The starting design is a 72-residue helical minibinder against a response regulator from Stappiaceae, or possibly one domain of it.

Target sequence: MIKTIVMVEDDEDDCRIFHNLLVPHGDMIFNVYTCPMLRSCFGIIFEKRPDLVILDLNLPDSRGADTLHRLKNKFPRQKVLVVTGNLDSNLAETLLQIGAVDALEKSTVTQGEFRTAIAQALEEKPSHWQADSRTGVA

Starting binder: SFGRELADLEAEVLRRGLENAEEFAREYIRKLRENGLTNEEIFRTVERFLIRRGATPEQRERARRIFERAQQ

The two are predicted to dock like this:
Amino acid sequence: MIKTIVMVEDDEDDCRIFHNLLVPHGDMIFNVYTCPMLRSCFGIIFEKRPDLVILDLNLPDSRGADTLHRLKNKFPRQKVLVVTGNLDSNLAETLLQIGAVDALEKSTVTQGEFRTAIAQALEEKPSHWQADSRTGVA
Amino acid sequence: SFGRELADLEAEVLRRGLENAEEFAREYIRKLRENGLTNEEIFRTVERFLIRRGATPEQRERARRIFERAQQ
């Protein structure tokens, strides 16, 4: 089973680390595309129609929760897993309210947590689907 | 699949409410542990789930106690 992932990350070492965590991954094979800036990922997302975007919030052309806002404004149905540094509970809550499928802290995330989040995200209903509204989250 | 099982179990915990979902919480924890997650990783995974679903700090603390009981 082949899944397409776009990784938006400007740090080549982080790209390599997280790319390596994707492989091997059960019976899934991943086609991974990387881009170092938010604006450059929009064309790739449009063309490749990825199953998941892995997004760093701090890019040369964008910072913080606004990075996710800008991506979701362009692609409201796109599943986005945020993997970023300096993730506190307030930021995590904000990202999930915007529509991230999950949010992980770069400095502490383990292989198990990363692979679990990926596996679950690929099987979840689209992020605009109201699966999360039953707890009162707007 | 592992991802689908997790998504379904999370949905069931959400549907039943935290006070009525201990058996599903035990199964959720068991699946995570079978996939190699440590207790700390499991608690962080649960915390992210609750935040994603808009749980208040009070609801998160109550849920933490329930998941701790379910690990016993």

All structures and binding outcomes here come from prediction, with nothing measured.

The binder's first helix lies along a target helix, with Phe2 against the target's Thr116, Arg4 against Glu123, and Leu6 and Glu10 at Gln120. The binder's loop residue Leu37 rests on the target's Gly112. Its third helix brings Glu41 to the target's Thr110 and Ile51 and Arg52 to Leu96, while its arginines 44, 48, 52 and 53 form salt bridges across an acidic patch made of the target's Asp102, Glu113 and Glu124.

## Mutant 1: A7V

Ala7, in the binder's first helix, only grazes the target's Gln120 and Glu124. Once A7V is made, the predicted interaction is greatly strengthened, and this becomes the running best. Val7 sits against both residues, probably filling space that alanine leaves open. The binder's Arg4 gains a hydrogen bond to the target's Glu123 backbone, while its Arg52 leaves Val101 and Glu124 and now pairs with Asp102.

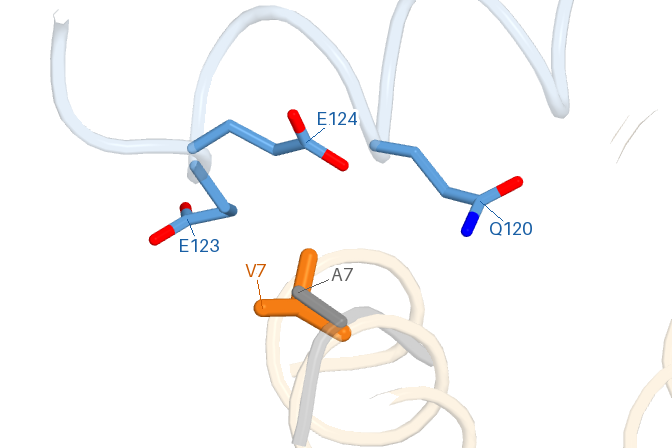
A7V beside the target's Gln120, Glu123 and Glu124, with the old side chain gray, the new one orange and target residues blue. Only one of the repeated predictions is pictured each time, with dashes for its possible hydrogen bonds; the discussion ignores those that don't recur across predictions.

## Mutant 2: G3N/E41Q

Gly3 brushes the target's Ala119, Gln120 and Glu123. Glu41 hydrogen-bonds to the target's Thr110 and lies against the like-charged Glu113. G3N/E41Q is likely very detrimental to binding, relative to the running best. No reliable complex emerges. Removing a charge repulsion might seem helpful, but asparagine could crowd the space at position 3, and the effects cannot be separated.

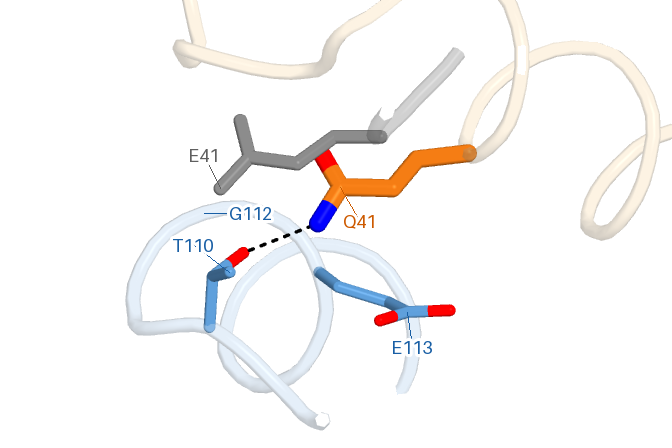
E41Q with the target's Thr110, Gly112 and Glu113.

## Mutant 3: L32S/R60K

Leu32, in the second helix, lightly touches the target's Thr116, and Arg60, in the fourth, forms a salt bridge with the target's Glu93. L32S/R60K likely disfavors complex formation strongly. The binder's placement becomes uncertain. Serine may weaken the binder's hydrophobic core, or lysine may reach the glutamate less well.

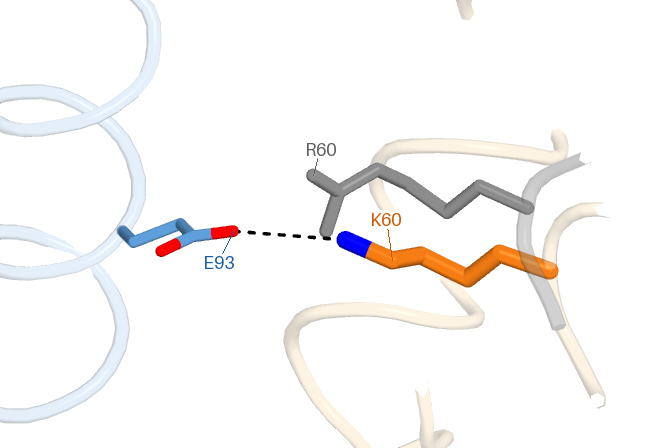
R60K with the target's Glu93.

## Mutant 4: V7Y/Y28L/R52K

Val7 contacts the target's Gln120 and Glu124, Tyr28 skims Gln120, and Arg52 lies on the target's Leu96 while pairing with Asp102. Once V7Y/Y28L/R52K is made, the modelled interaction is severely undermined, with no dependable pose. Tyrosine may be too bulky at position 7, though any of these mutations could contribute.

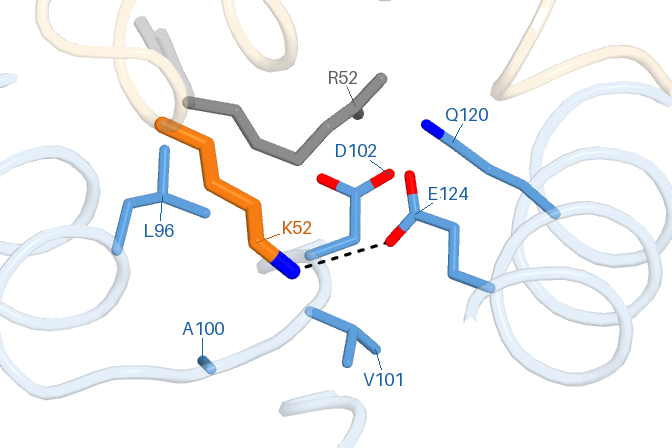
R52K among the target's Leu96, Ala100, Val101, Asp102, Gln120 and Glu124.

## Mutant 5: L37M/E41M

Leu37 covers the target's Gly112, beside Glu41's hydrogen bond to Thr110. L37M/E41M is likely highly detrimental to binding, and the prediction settles on no clear arrangement. Methionine is a poor hydrogen-bond partner for threonine, and its flexibility may suit the glycine surface less than leucine's shape does.

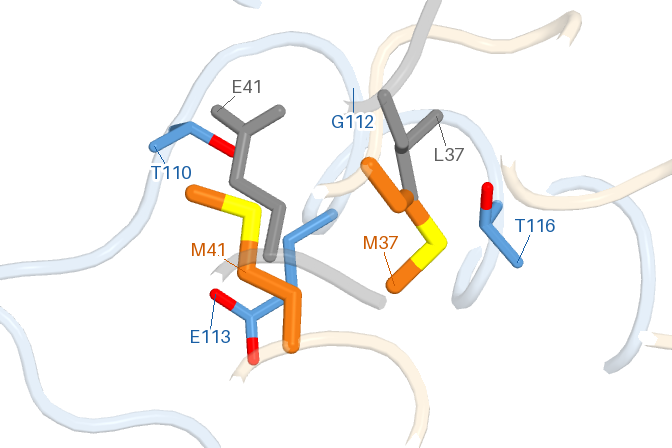
L37M and E41M near the target's Thr110, Gly112, Glu113 and Thr116.

## Mutant 6: V7K/R53M

Val7 rests against the target's Gln120 and Glu124, and Arg53 forms a salt bridge with that same glutamate. V7K/R53M likely disfavors complex formation. Lys7 instead contacts the target's Glu123 and Pro126, Met53 finds no lasting partner, and the binder's Arg4 loses its bond to the Glu123 backbone. Both mutations give up contact with Glu124, a plausible cause.

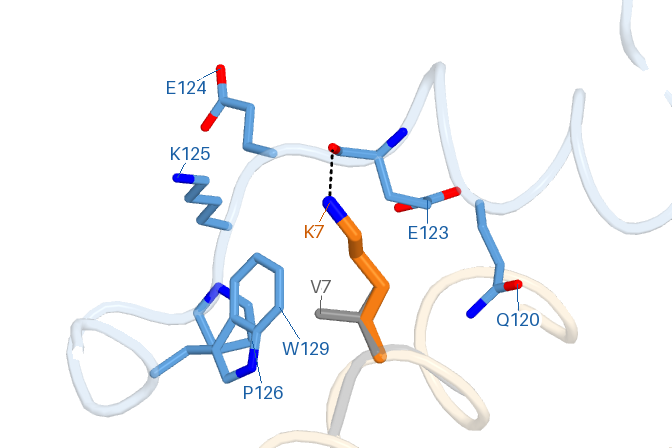
V7K, with the old binder laid onto the new pose, near the target's Gln120, Glu123, Glu124, Lys125, Pro126 and Trp129.

## Mutant 7: R52L

Arg52 combines contact with the target's Leu96 and a salt bridge to Asp102. Once R52L is made, the predicted interaction is undermined. Leu52 still touches Leu96 but loses Asp102. The binder's Arg4 shifts its hydrogen bond from the backbone of the target's Glu123 to that of Glu124, and Val7 picks up Lys125. This lone mutation suggests that hydrophobic contact cannot replace arginine's reach and charge.

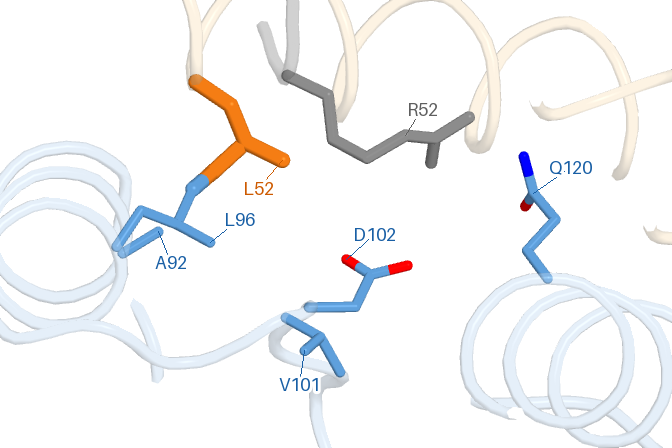
R52L among the target's Ala92, Leu96, Val101, Asp102 and Gln120.

## Mutant 8: L18F/I51L

Leu18 is a loop residue without a persistent target contact, while Ile51 meets the target's Glu93 and Leu96. L18F/I51L is likely beneficial for binding and becomes the running best, keeping Val7. Leu51 extends its contact to the target's Ala92, and Phe18 stays off the interface. Leucine may fit this patch better and generally suits helices, but an indirect effect of Phe18 remains possible.

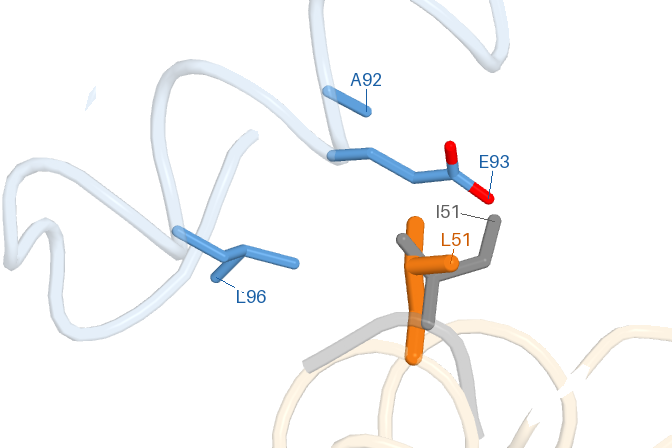
I51L with the target's Ala92, Glu93 and Leu96.

## Mutant 9: S1N/L37A/G54D

Ser1 grazes the target's Glu123, Leu37 covers Gly112, and Gly54 sits in a loop with no regular partner. S1N/L37A/G54D likely disfavors complex formation heavily, leaving no trustworthy pose. Alanine may be too short to cover the target's glycine, and aspartate could strain the binder's turn at position 54.

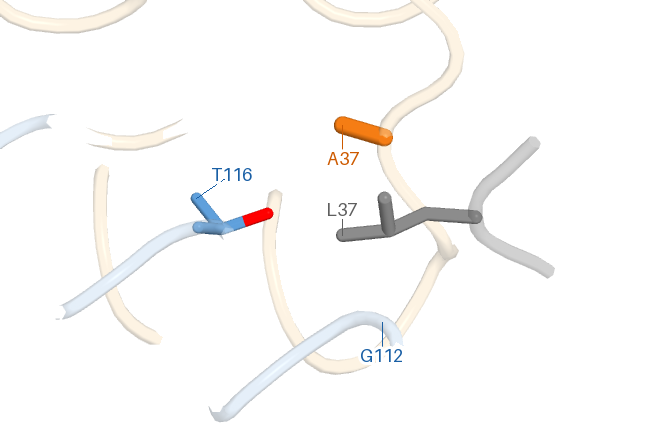
L37A, laid onto the earlier design's pose, near the target's Gly112 and Thr116.

## Mutant 10: L6N/L14Q/E41D

Leu6 leans on the target's Gln120, Leu14 makes no consistent target contact, and Glu41 bonds to the target's Thr110. Once L6N/L14Q/E41D is made, the computed interaction is badly undermined, and the docking is unresolved. Making both leucines polar may loosen the first helix, while aspartate shortens the reach at position 41.

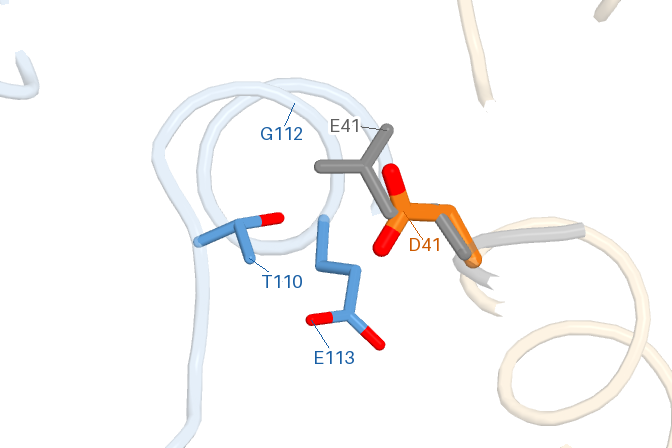
E41D, laid onto the earlier design's pose, with the target's Thr110, Gly112 and Glu113.

## Mutant 11: L32Q/L37F/R52M

Leu32 skims the target's Thr116, Leu37 sits on Gly112, and Arg52 engages Leu96 and Asp102. L32Q/L37F/R52M is likely very detrimental to binding. No convincing complex is found. Methionine cannot form the salt bridge, consistent with R52L, but a polar residue at 32 or a bulky ring at 37 could also hurt.

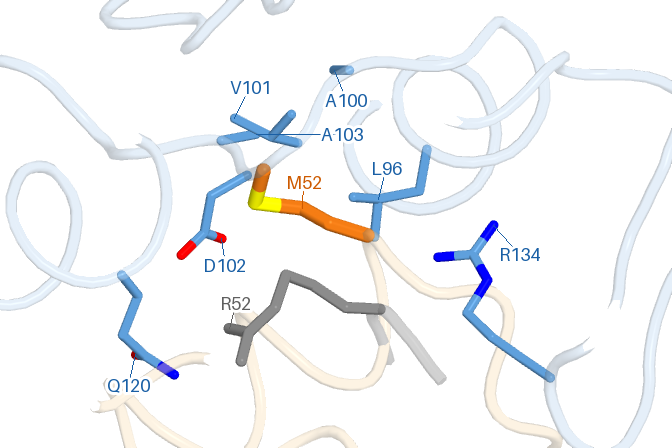
R52M, laid onto the earlier design's pose, among the target's Leu96, Ala100, Val101, Asp102, Ala103, Gln120 and Arg134.

## Mutant 12: R4K/R52Q

Arg4 lies along the target's Glu123, and Arg52 spans Leu96 and Asp102. R4K/R52Q likely disfavors complex formation strongly. Lys4 hardly reaches Glu123, and the binder's Val7 loses the target's Glu124. Gln52 keeps Leu96 and hydrogen-bonds to the target's Val101 backbone, but lacks the salt bridge. That neutral bond apparently cannot offset the combined losses.

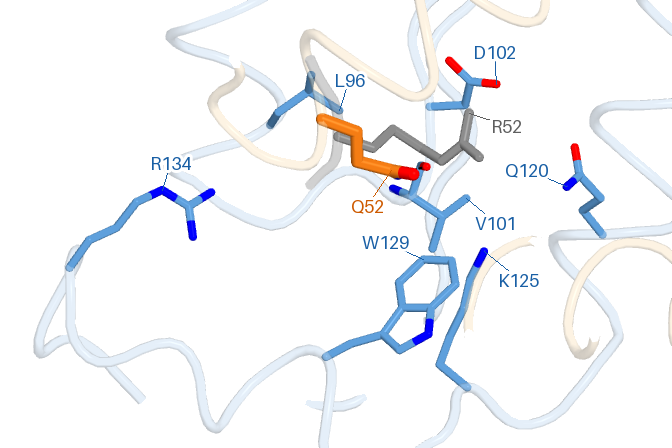
R52Q among the target's Leu96, Val101, Asp102, Gln120, Lys125, Trp129 and Arg134.

## Mutant 13: V7A/N20D

In the running best, Val7 nestles against the target's Gln120, Glu123 and Glu124, while the loop residue Asn20 has no stable partner. Once V7A/N20D is made, the predicted interaction is greatly undermined. Ala7 only brushes Gln120, and Asp20 remains off the interface. This mirrors mutant 1 and points to lost packing at position 7, although Asp20 may contribute.

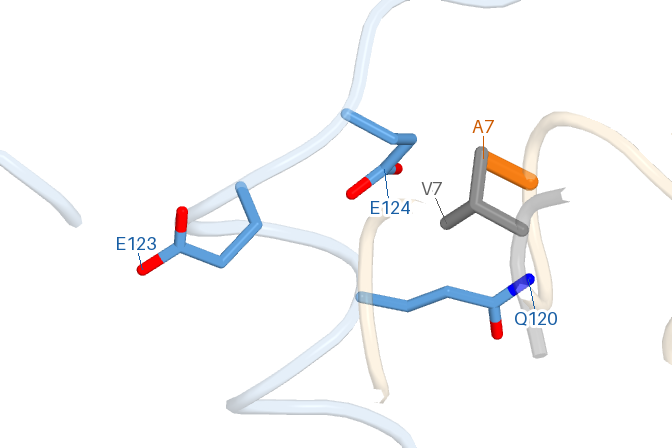
V7A with the target's Gln120, Glu123 and Glu124.

## Mutant 14: G3F/E41Q/R48N

Gly3 lies close to the target's Ala119, Gln120 and Glu123, and Glu41 bonds to Thr110. Arg48 rests on the target's Leu104 and bridges Asp102 and Glu113. G3F/E41Q/R48N is likely severely detrimental to binding, with no well-defined placement. Asparagine lacks the length and charge to link those acids, and phenylalanine may clash where glycine fits.

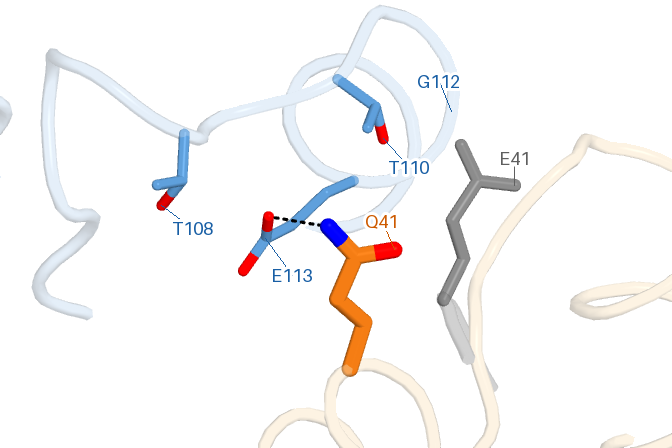
E41Q near the target's Thr108, Thr110, Gly112 and Glu113.

## Mutant 15: R4I/R60K

Arg4 contacts the target's Glu123, and Arg60 pairs with Glu93. R4I/R60K likely disfavors complex formation by a wide margin. Ile4 still touches Glu123, but Lys60 holds no lasting contact. The lost salt bridge may matter, as may removing a positive charge beside the target's glutamate.

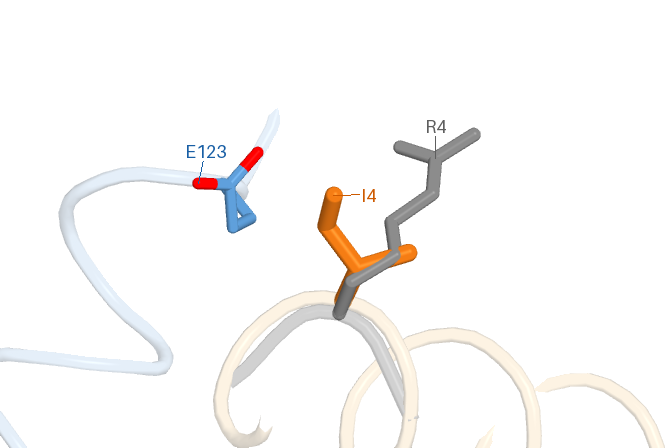
R4I with the target's Glu123.

## Mutant 16: R4M/E41D/R53L

Arg4 meets the target's Glu123, Glu41 sits at Thr110 and Glu113, and Arg53 pairs with Glu124. Once R4M/E41D/R53L is made, the modelled interaction is sharply undermined. Met4 and Asp41 retain these contacts, including the Thr110 hydrogen bond, whereas Leu53 drops away from the target. Losing both arginines beside the target's Glu123 and Glu124 is a plausible explanation.

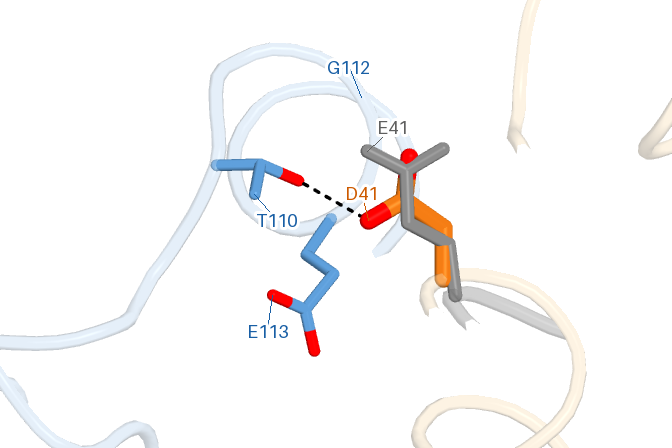
E41D with the target's Thr110, Gly112 and Glu113.

## Mutant 17: N35E/T45I/Q71M

Asn35 just reaches the target's His25, Thr45 grazes Glu113 and Thr116, and Gln71 has no steady partner. N35E/T45I/Q71M is likely beneficial for binding and becomes the running best. Glu35 hydrogen-bonds to His25, Ile45 fits against Glu113 and Thr116, and Met71 remains off the interface. The binder's Phe2 also gains His25, though Leu51 loses the target's Ala92. Longer reach at 35 and more nonpolar bulk at 45 may both help, but neither is tested alone.

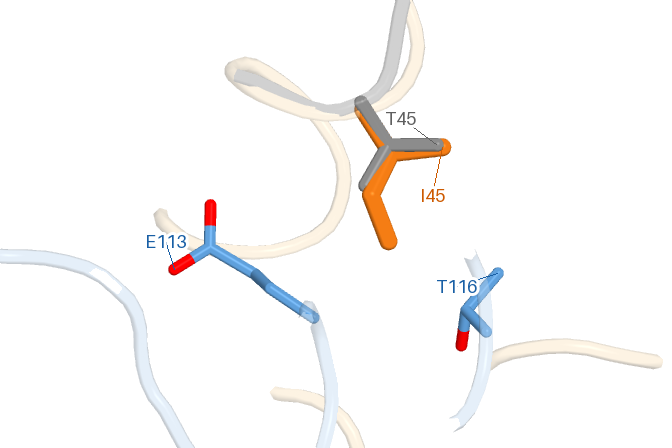
T45I with the target's Glu113 and Thr116.

## The final design and the target's preferences

The best design overall is mutant 17, carrying A7V/L18F/N35E/T45I/I51L/Q71M. It is predicted to bind far better than the start, with a confidently modelled interface.

Final binder: SFGRELVDLEAEVLRRGFENAEEFAREYIRKLREEGLTNEEIFRIVERFLLRRGATPEQRERARRIFERAMQ

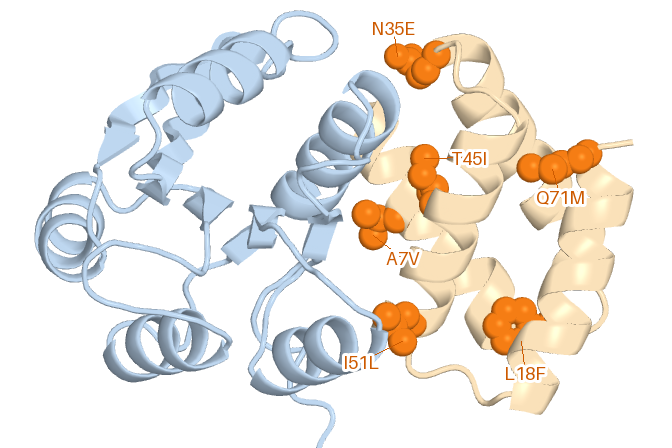
The whole final complex, with the target pale blue, the binder pale orange and side chains that differ from the start as orange spheres.

The predictions favor modest nonpolar side chains that close small gaps. The clearest case is the binder's Val7 against the target's Gln120. Ile45 against the target's Glu113 and Thr116, Leu51 against Leu96, and Glu35 bonded to His25 are also favored, though only in combinations.

They also favor arginines facing the target's acids. The binder's Arg52, spanning Leu96 and Asp102, has the most direct support. Arg4 at the target's Glu123, Arg48 at Asp102 and Glu113, Arg53 at Glu124 and Arg60 near Glu93 appear worth keeping. Arg44 also pairs with Glu113 but is never varied.

Every mutant that replaces an interface arginine, even with lysine, has weaker predicted binding. So does every mutant that enlarges Gly3, replaces Val7, makes Leu6 or Leu32 polar, or alters Leu37 over the target's Gly112 or Glu41 at Thr110. Most of these changes come in groups, so the predictions advise against them without establishing each one's cost.